Fitting a minibinder to a Chloroflexota ester cyclase

One phenylalanine of the target, an ester cyclase from Chloroflexota, lay against both the first and second helices of a 63-residue minibinder. Around it stretched a largely hydrophobic site dotted with acidic side chains. A script mutated the three-helix binder, making each variant from the best design so far. All structures and binding changes described here were computed predictions, not laboratory observations.

Target sequence: MRRGDFNKKNVDALGDFLAEDIVDHNPPPNVEPGIAGIKVMFREFFAAFPDMSVQVDDLIAEGDKVVMRVTTTGTHQGDFMGIAATGKKVSFGEIHILRIADGKMAEHWGVEDQMGMMQQLGVIPS

Starting binder: MFNPIVAVILLLLENPDFLKGLAEFVREDRAARDSSGSTAEERRRFRRELLRALQEFMERMRR

A model of the two together, with the target as the first chain:
């Protein structure tokens, strides 16, 4: 799949990857739970960072859990969370834990370097 | 506030076979643990082989 081909049709395939009753332990409070809310959040983020890319730096698996350490990059080219496009590039780390059940992601925990991202965008002092 | 799950969603959408590999790893590891006939050593070997296959798959996706 080409990096620039993420459209509404691709996002609508999330039911193939996410459990119907998926639990995300880090959602914003104003977003519908489950797959529907995840689609909205992804569309909003991708619209603001259409060149976003994720590199998996480490992968650890044990039992029904997978832990990933990743680096996310992108260029801020659209409105996001009330912040007008800055044109700035960001690169920040994340750690994710996924619980896999019945061939799908059933639970997600994650943390990301939000301070670093916001500093790179120039929204807060570095 | 951003939601970290978005990065995982991008990975899954860009690499649909990635989740299949993870799911197979988890399923095979669970089956090995639940089997009364497999030894701890056999399960450890199986897990190492499967994890290596996932890591090699991920390296190919970076290209």
């Amino acid at each position: 799949m080409r990096r620039g081909d993420f459209n509404k049709k691709n996002v609508d395939a999330l039911g193939d990857f996410l459990a119907e009753d998926i639990v995300d332990h880090n959602p914003p409070p104003n977003v519908e739970p489950g797959i529907a809310g995840i689609k909205v959040m992804f569309r909003e983020f991708f619209a603001a960072f259409p060149d976003m890319s994720v590199q998996v730096d480490d992968l650890i698996a044990e039992g029904d859990k997978v832990v990933m350490r990743v680096t996310t990059t992108g260029t801020h080219q659209g409105d996001f969370m009330g912040i007008a496009a800055t044109g700035k590039k960001v690169s920040f780390g994340e750690i994710h834990i996924l619980r896999i059940a019945d061939g799908k992601m059933a639970e997600h925990w994650g943390v990301e370097d939000q301070m670093g991202m916001m500093q790179q965008l120039g929204v807060i002092p570095s | 506030m951003f939601n970290p799950i978005v990065a995982v969603i991008l990975l899954l959408l860009e690499n649909p076979d990635f989740l299949k590999g993870l799911a197979e790893f988890v399923r095979e590891d669970r089956a090995a643990r639940d089997s009364s006939g497999s030894t701890a050593e056999e399960r450890r070997r199986f897990r190492r082989e499967l994890l290596r296959a996932l890591q090699e798959f991920m390296e190919r996706m970076r290209r």

The first mutation, Ala7Phe, enlarged a residue of the binder's first helix that touched target Val54. It appeared detrimental to predicted binding. The variant could not be placed reliably on the target, perhaps because the ring had too little room.

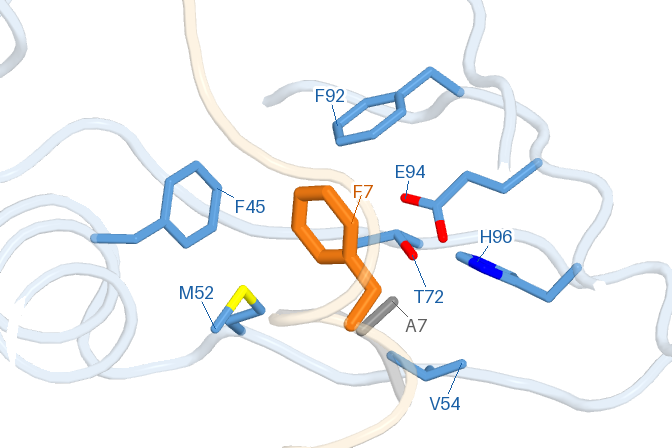
Ala7Phe, with the old side chain in gray, the new one in orange, and target residues including Val54, Glu94 and His96 in blue. Only one of the repeated predictions is pictured each time, with dashes for its possible hydrogen bonds; some don't hold up in repeat predictions, and the text doesn't count them.

Ile5Val and Leu19Ala shortened side chains that lay against target Asp24, Ile38, Met105 and His108, and against Phe17 and Lys104, respectively. The binder bearing both was predicted to stick worse than the starting design. Its position was uncertain; lost hydrophobic surface at either site could have been responsible.

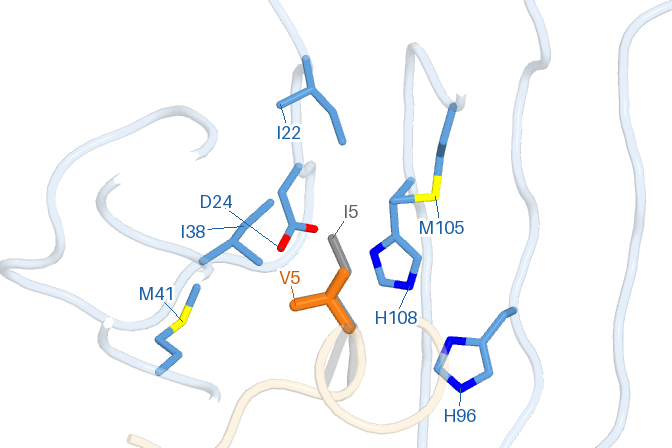
Ile5Val near target Asp24, Ile38, Met105 and His108.

Leu13Trp replaced a leucine touching target Phe6, Leu14 and Phe42, while Asp29Lys replaced a hydrogen bond partner of the target's Gly63 backbone. The pair was worth a look because it impaired modelled binding. No dependable complex emerged to distinguish crowding by tryptophan from the effects of charge reversal.

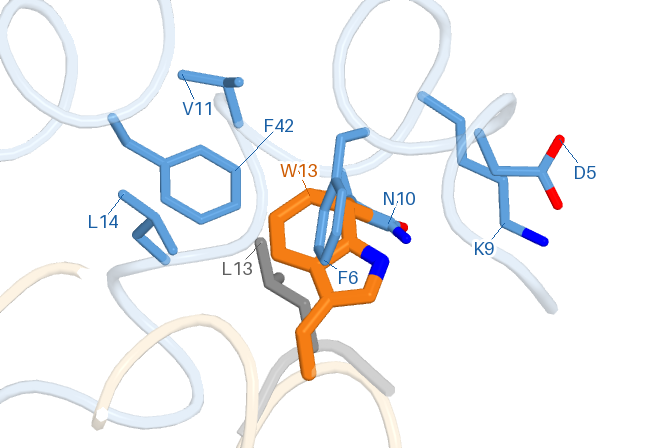
Leu13Trp near target Phe6, Leu14 and Phe42.

Phe25Lys, in the second helix, put a charge where a ring had rested on target Ala61. It appeared harmful to computed binding. The binder found no clear placement, possibly because lysine covered that small nonpolar patch poorly.

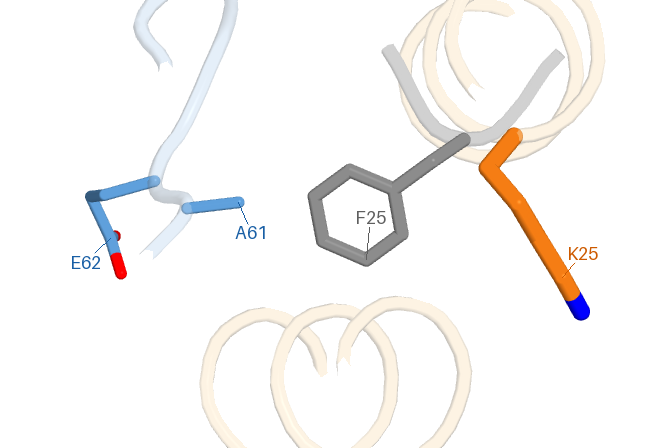
Phe25Lys beside target Ala61 and Glu62.

Pro4Tyr altered the binder's opening loop, where proline met target Gly110, Val111 and Glu112. This variant was predicted to stick about as well as the starting design and was not kept. Tyrosine only grazed target Glu94, His96 and Glu112, suggesting that the proline's packing was dispensable.

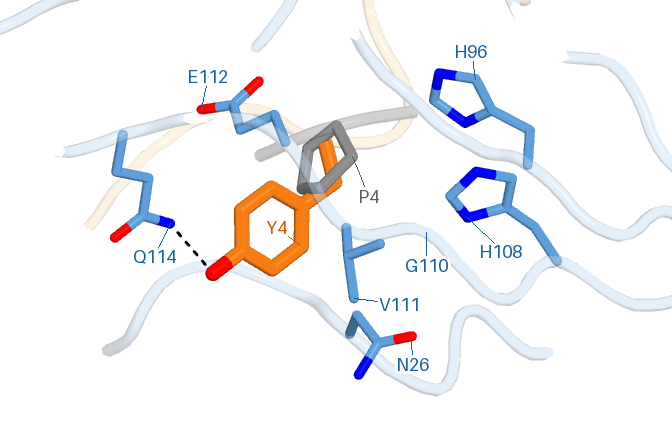
Pro4Tyr near target His96, Gly110, Val111 and Glu112.

Leu19Phe enlarged the second-helix residue lying against target Phe17 and Lys104. It merited attention because it improved predicted binding, and it was carried forward. The ring kept those neighbors and also reached target Ile100 and Gly103. Fuller coverage of this patch probably outweighed the contact that binder Ile5 and Val8 lost with target Met105.

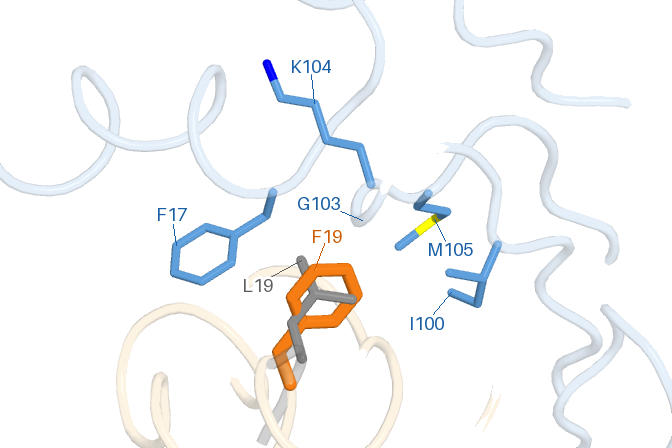
Leu19Phe among target Phe17, Ile100, Gly103 and Lys104.

Asn3Phe removed a loop residue that hydrogen bonded to target Asp24 and the Asn26 backbone and touched Pro28 and Met41. The mutation appeared beneficial to modelled binding and was kept. Phenylalanine still touched target Pro28 and Met41, added Phe45 and Met81, and made a backbone hydrogen bond to Glu112. Burying a ring among these greasy side chains was apparently worth more than the old polar bonds.

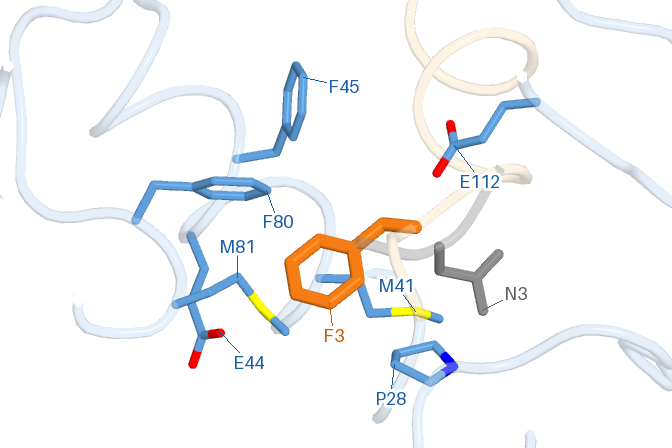
Asn3Phe among target Pro28, Met41, Phe45, Met81 and Glu112.

Next door, Phe2Val shrank a residue touching target Phe80, Glu112, Gln114, Met117 and Met118. The resulting binder was expected to hold on about as well as the best design so far, which stayed unchanged. Valine kept all those partners except Met118, so a smaller hydrophobic group seemed sufficient.

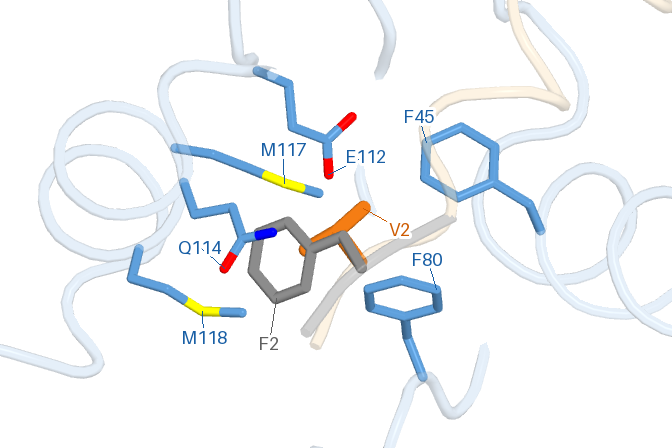
Phe2Val near target Phe80, Gln114, Met117 and Met118.

Pro4Gly, Ile9Leu and Leu22Met came together. On the target, the proline had touched Gly110 and Glu112; the isoleucine Leu14, Leu18, Ile38 and Phe42; and the leucine Leu59 and Val66. The trio was notable for improving computed binding and was adopted. Glycine made only glancing contact, the new leucine kept its predecessor's partners except Ile38, and methionine lay against target Val66, Met68 and Ile100. Binder Met1 gained target Asn26, Gly110 and Val111, although Phe2 and Phe3 in the same loop lost some packing. A freer loop or methionine's reach may have helped, but no mutation could be credited alone.

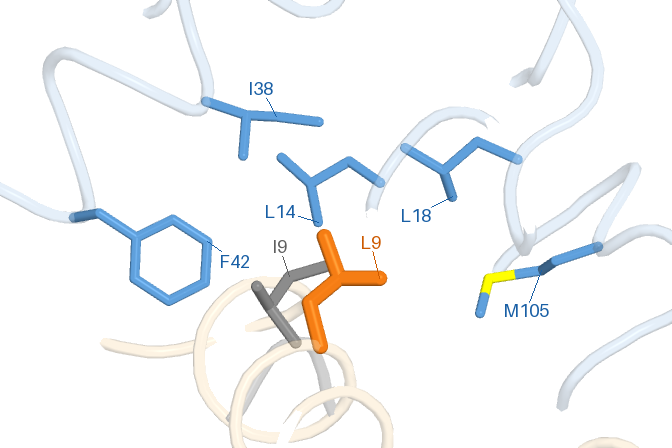
Ile9Leu among target Leu14, Leu18, Ile38 and Phe42.

Leu10Asp, Phe18Tyr and Arg47Glu changed every helix. The leucine had touched target Phe6, Phe46 and Met52; the phenylalanine Val56, Leu59 and Met68; and the arginine Glu62. The combination appeared severely detrimental to predicted binding. No trustworthy arrangement remained. Burying a charge or hydroxyl in nonpolar surroundings, or setting acid against acid, could each have contributed.

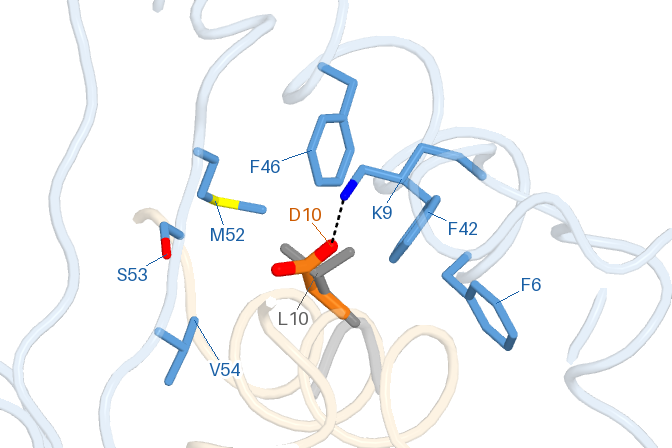
Leu10Asp near target Phe6, Phe46 and Met52.

Pro16Ile replaced a proline that touched target Phe17 from the start of the second helix. The binder bearing it was predicted to stick far worse than the best design so far. There were no reliable contacts to explain this, but proline often suits a helix's first turn and may have set its geometry.

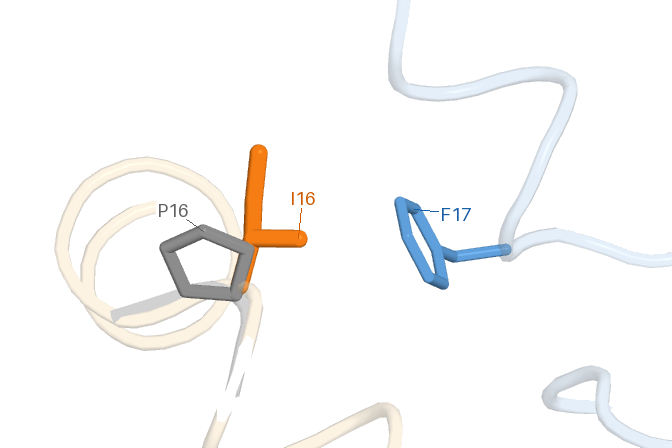
Pro16Ile beside target Phe17.

Met58Leu changed a third-helix residue resting on target Val56 and Asp58. It deserved a look because it weakened modelled binding. Leucine reached only Val56, and binder Met22 and Phe25 lost touch with target Met68 and Glu62, respectively. The longer, unbranched methionine probably spanned the gap to this strand better.

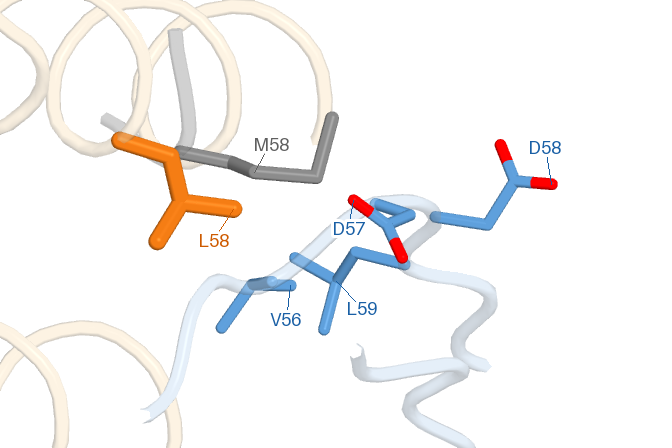
Met58Leu along target Val56, Asp57, Asp58 and Leu59.

Met1Lys, Phe19Tyr and Arg47Ile followed. The methionine had touched target Asn26 and Gly110 through Glu112, the phenylalanine the patch around Phe17 and Ile100, and the arginine Glu62. Together they appeared very damaging to computed binding. With no settled complex to inspect, added polarity at packed positions and the loss of a positive charge near Glu62 both remained possible causes.

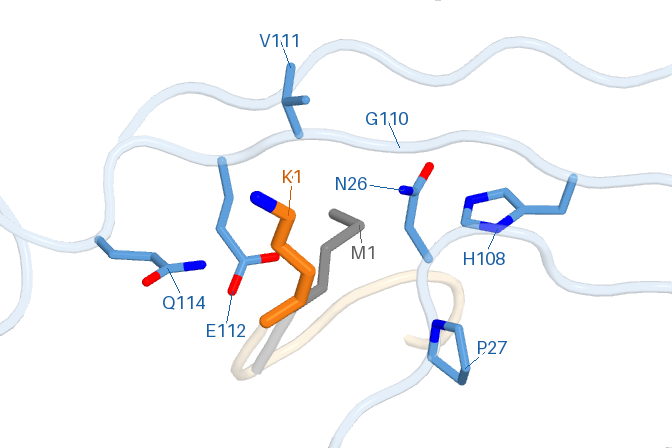
Met1Lys near target Asn26, Gly110, Val111 and Glu112.

Another variant combined Pro16Asp, Met22Phe and Gln55Asp. The proline had met target Phe17, the methionine Val66, Met68 and Ile100, and the glutamine had hydrogen bonded to the Leu59 backbone. This binder was predicted to stick much worse than the best design so far. It could not be positioned with confidence. Losing the proline had already been costly alone, so the other mutations could not be judged.

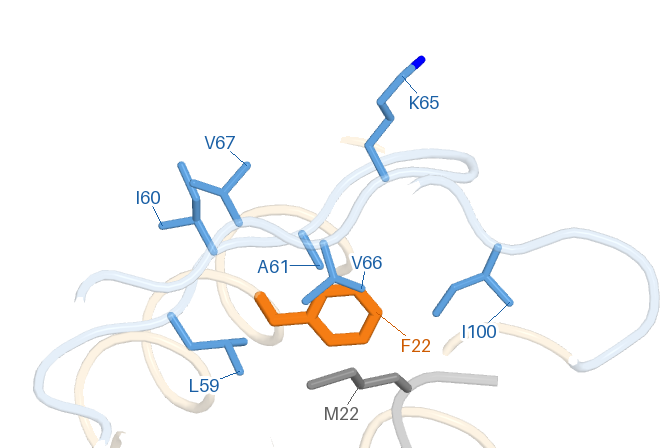
Met22Phe, laid onto the earlier design's pose, near target Leu59, Val66 and Ile100.

Ala7Thr and Phe57Ile changed an alanine that by then only brushed target Val54, Thr72, Glu94 and His96, and a phenylalanine with no lasting target contact. The pair was worth noting because it improved predicted binding, and both were kept. Threonine nestled against target Val54 and hydrogen bonded to Glu94, while isoleucine made no steady contact. Binder Arg47 also gained a salt bridge to target Glu62, and binder Arg62 a hydrogen bond to the target's Asp57 backbone. A small hydroxyl-bearing residue plausibly suited this partly polar spot where phenylalanine had not, though threonine was never tested alone.

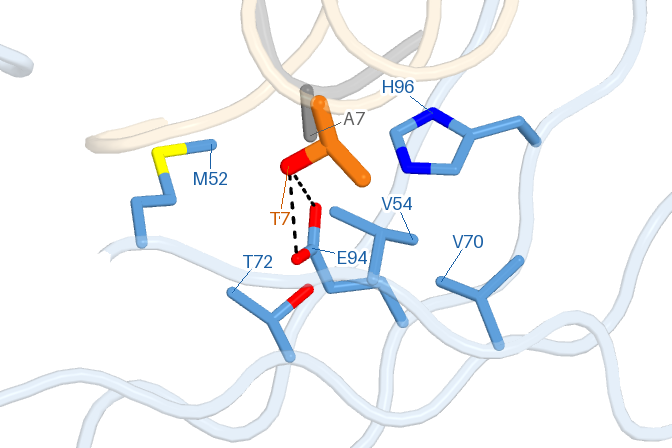
Ala7Thr among target Val54, Thr72, Glu94 and His96.

Ile5Leu moved the branch in a side chain touching target Ile38, Met105 and His108. It appeared inconsequential for modelled binding and was not retained. Leucine met the same partners, suggesting that either shape fitted.

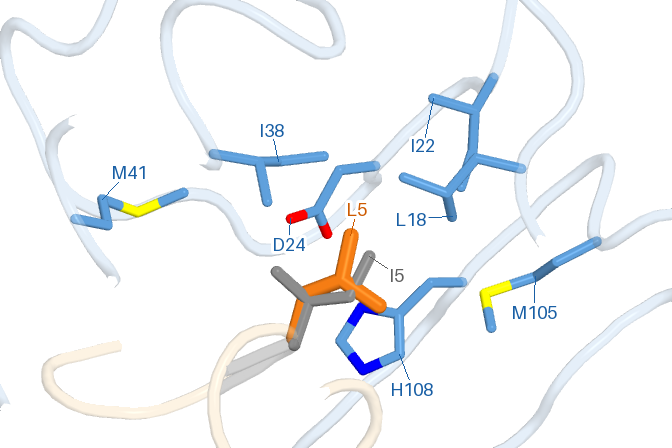
Ile5Leu near target Ile38, Met105 and His108.

Val6Leu lengthened a residue set among target Met41, Phe42, Phe45 and Met52. This binder was expected to stick about as well as the best design so far, so valine stayed. Leucine lost target Met52 and binder Ile5 lost target Ile38, but the remaining hydrophobic packing apparently sufficed.

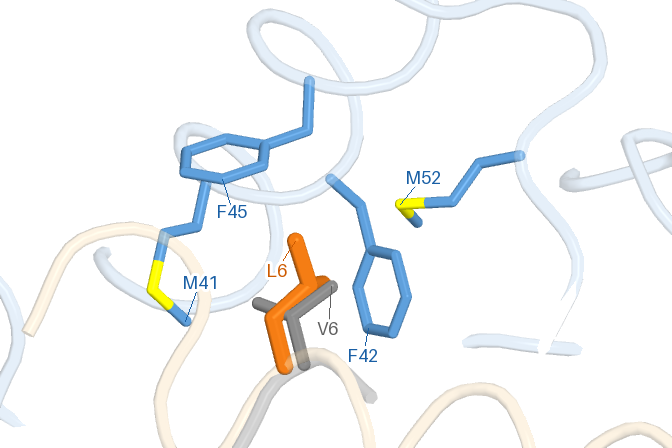
Val6Leu among target Met41, Phe42, Phe45 and Met52.

The best design overall carried Asn3Phe, Pro4Gly, Ala7Thr, Ile9Leu, Leu19Phe, Leu22Met and Phe57Ile. It was predicted to bind far better than the start, with a confidently modelled interface.

Final binder: MFFGIVTVLLLLLENPDFFKGMAEFVREDRAARDSSGSTAEERRRFRRELLRALQEIMERMRR

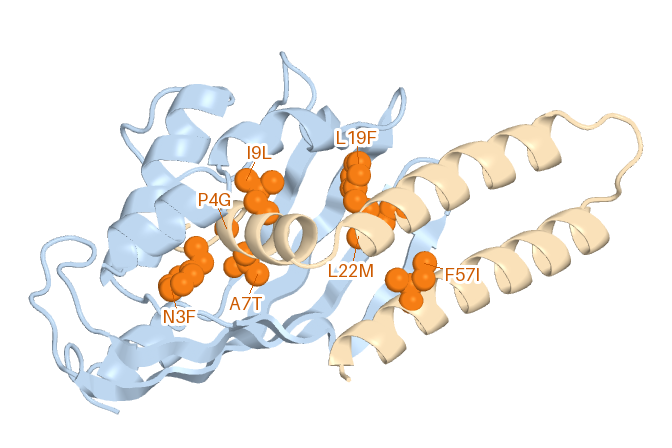
The final complex, with the target in pale blue, the binder in pale orange, and side chains that differ from the start as orange spheres.

For this target, the predictions favored broad hydrophobic coverage. The clearest gains came from phenylalanine at binder position 19, against target Phe17 and Ile100, and at position 3, which ended among target Phe45, Phe49, Phe80 and Phe92. Aliphatic residues at binder positions 5, 6 and 8 through 13 carried the first helix's interface, supported by Phe18, Phe25 and Met58 on the other helices. Binder Gly4, Leu9 and Met22 were favored as a group, while positions 2, 5 and 6 tolerated certain hydrophobic swaps.

The favored design placed polar groups where they had partners: binder Thr7 with target Glu94, binder Arg47 with target Glu62, and binder Asp29, Gln55 and Arg62 with the target's backbone. The predictions argued against replacing binder Pro16, and against a large ring at position 7, lysine at 25 or leucine at 58. Less directly, the combined mutations cautioned against trimming packed side chains or putting charges into hydrophobic patches.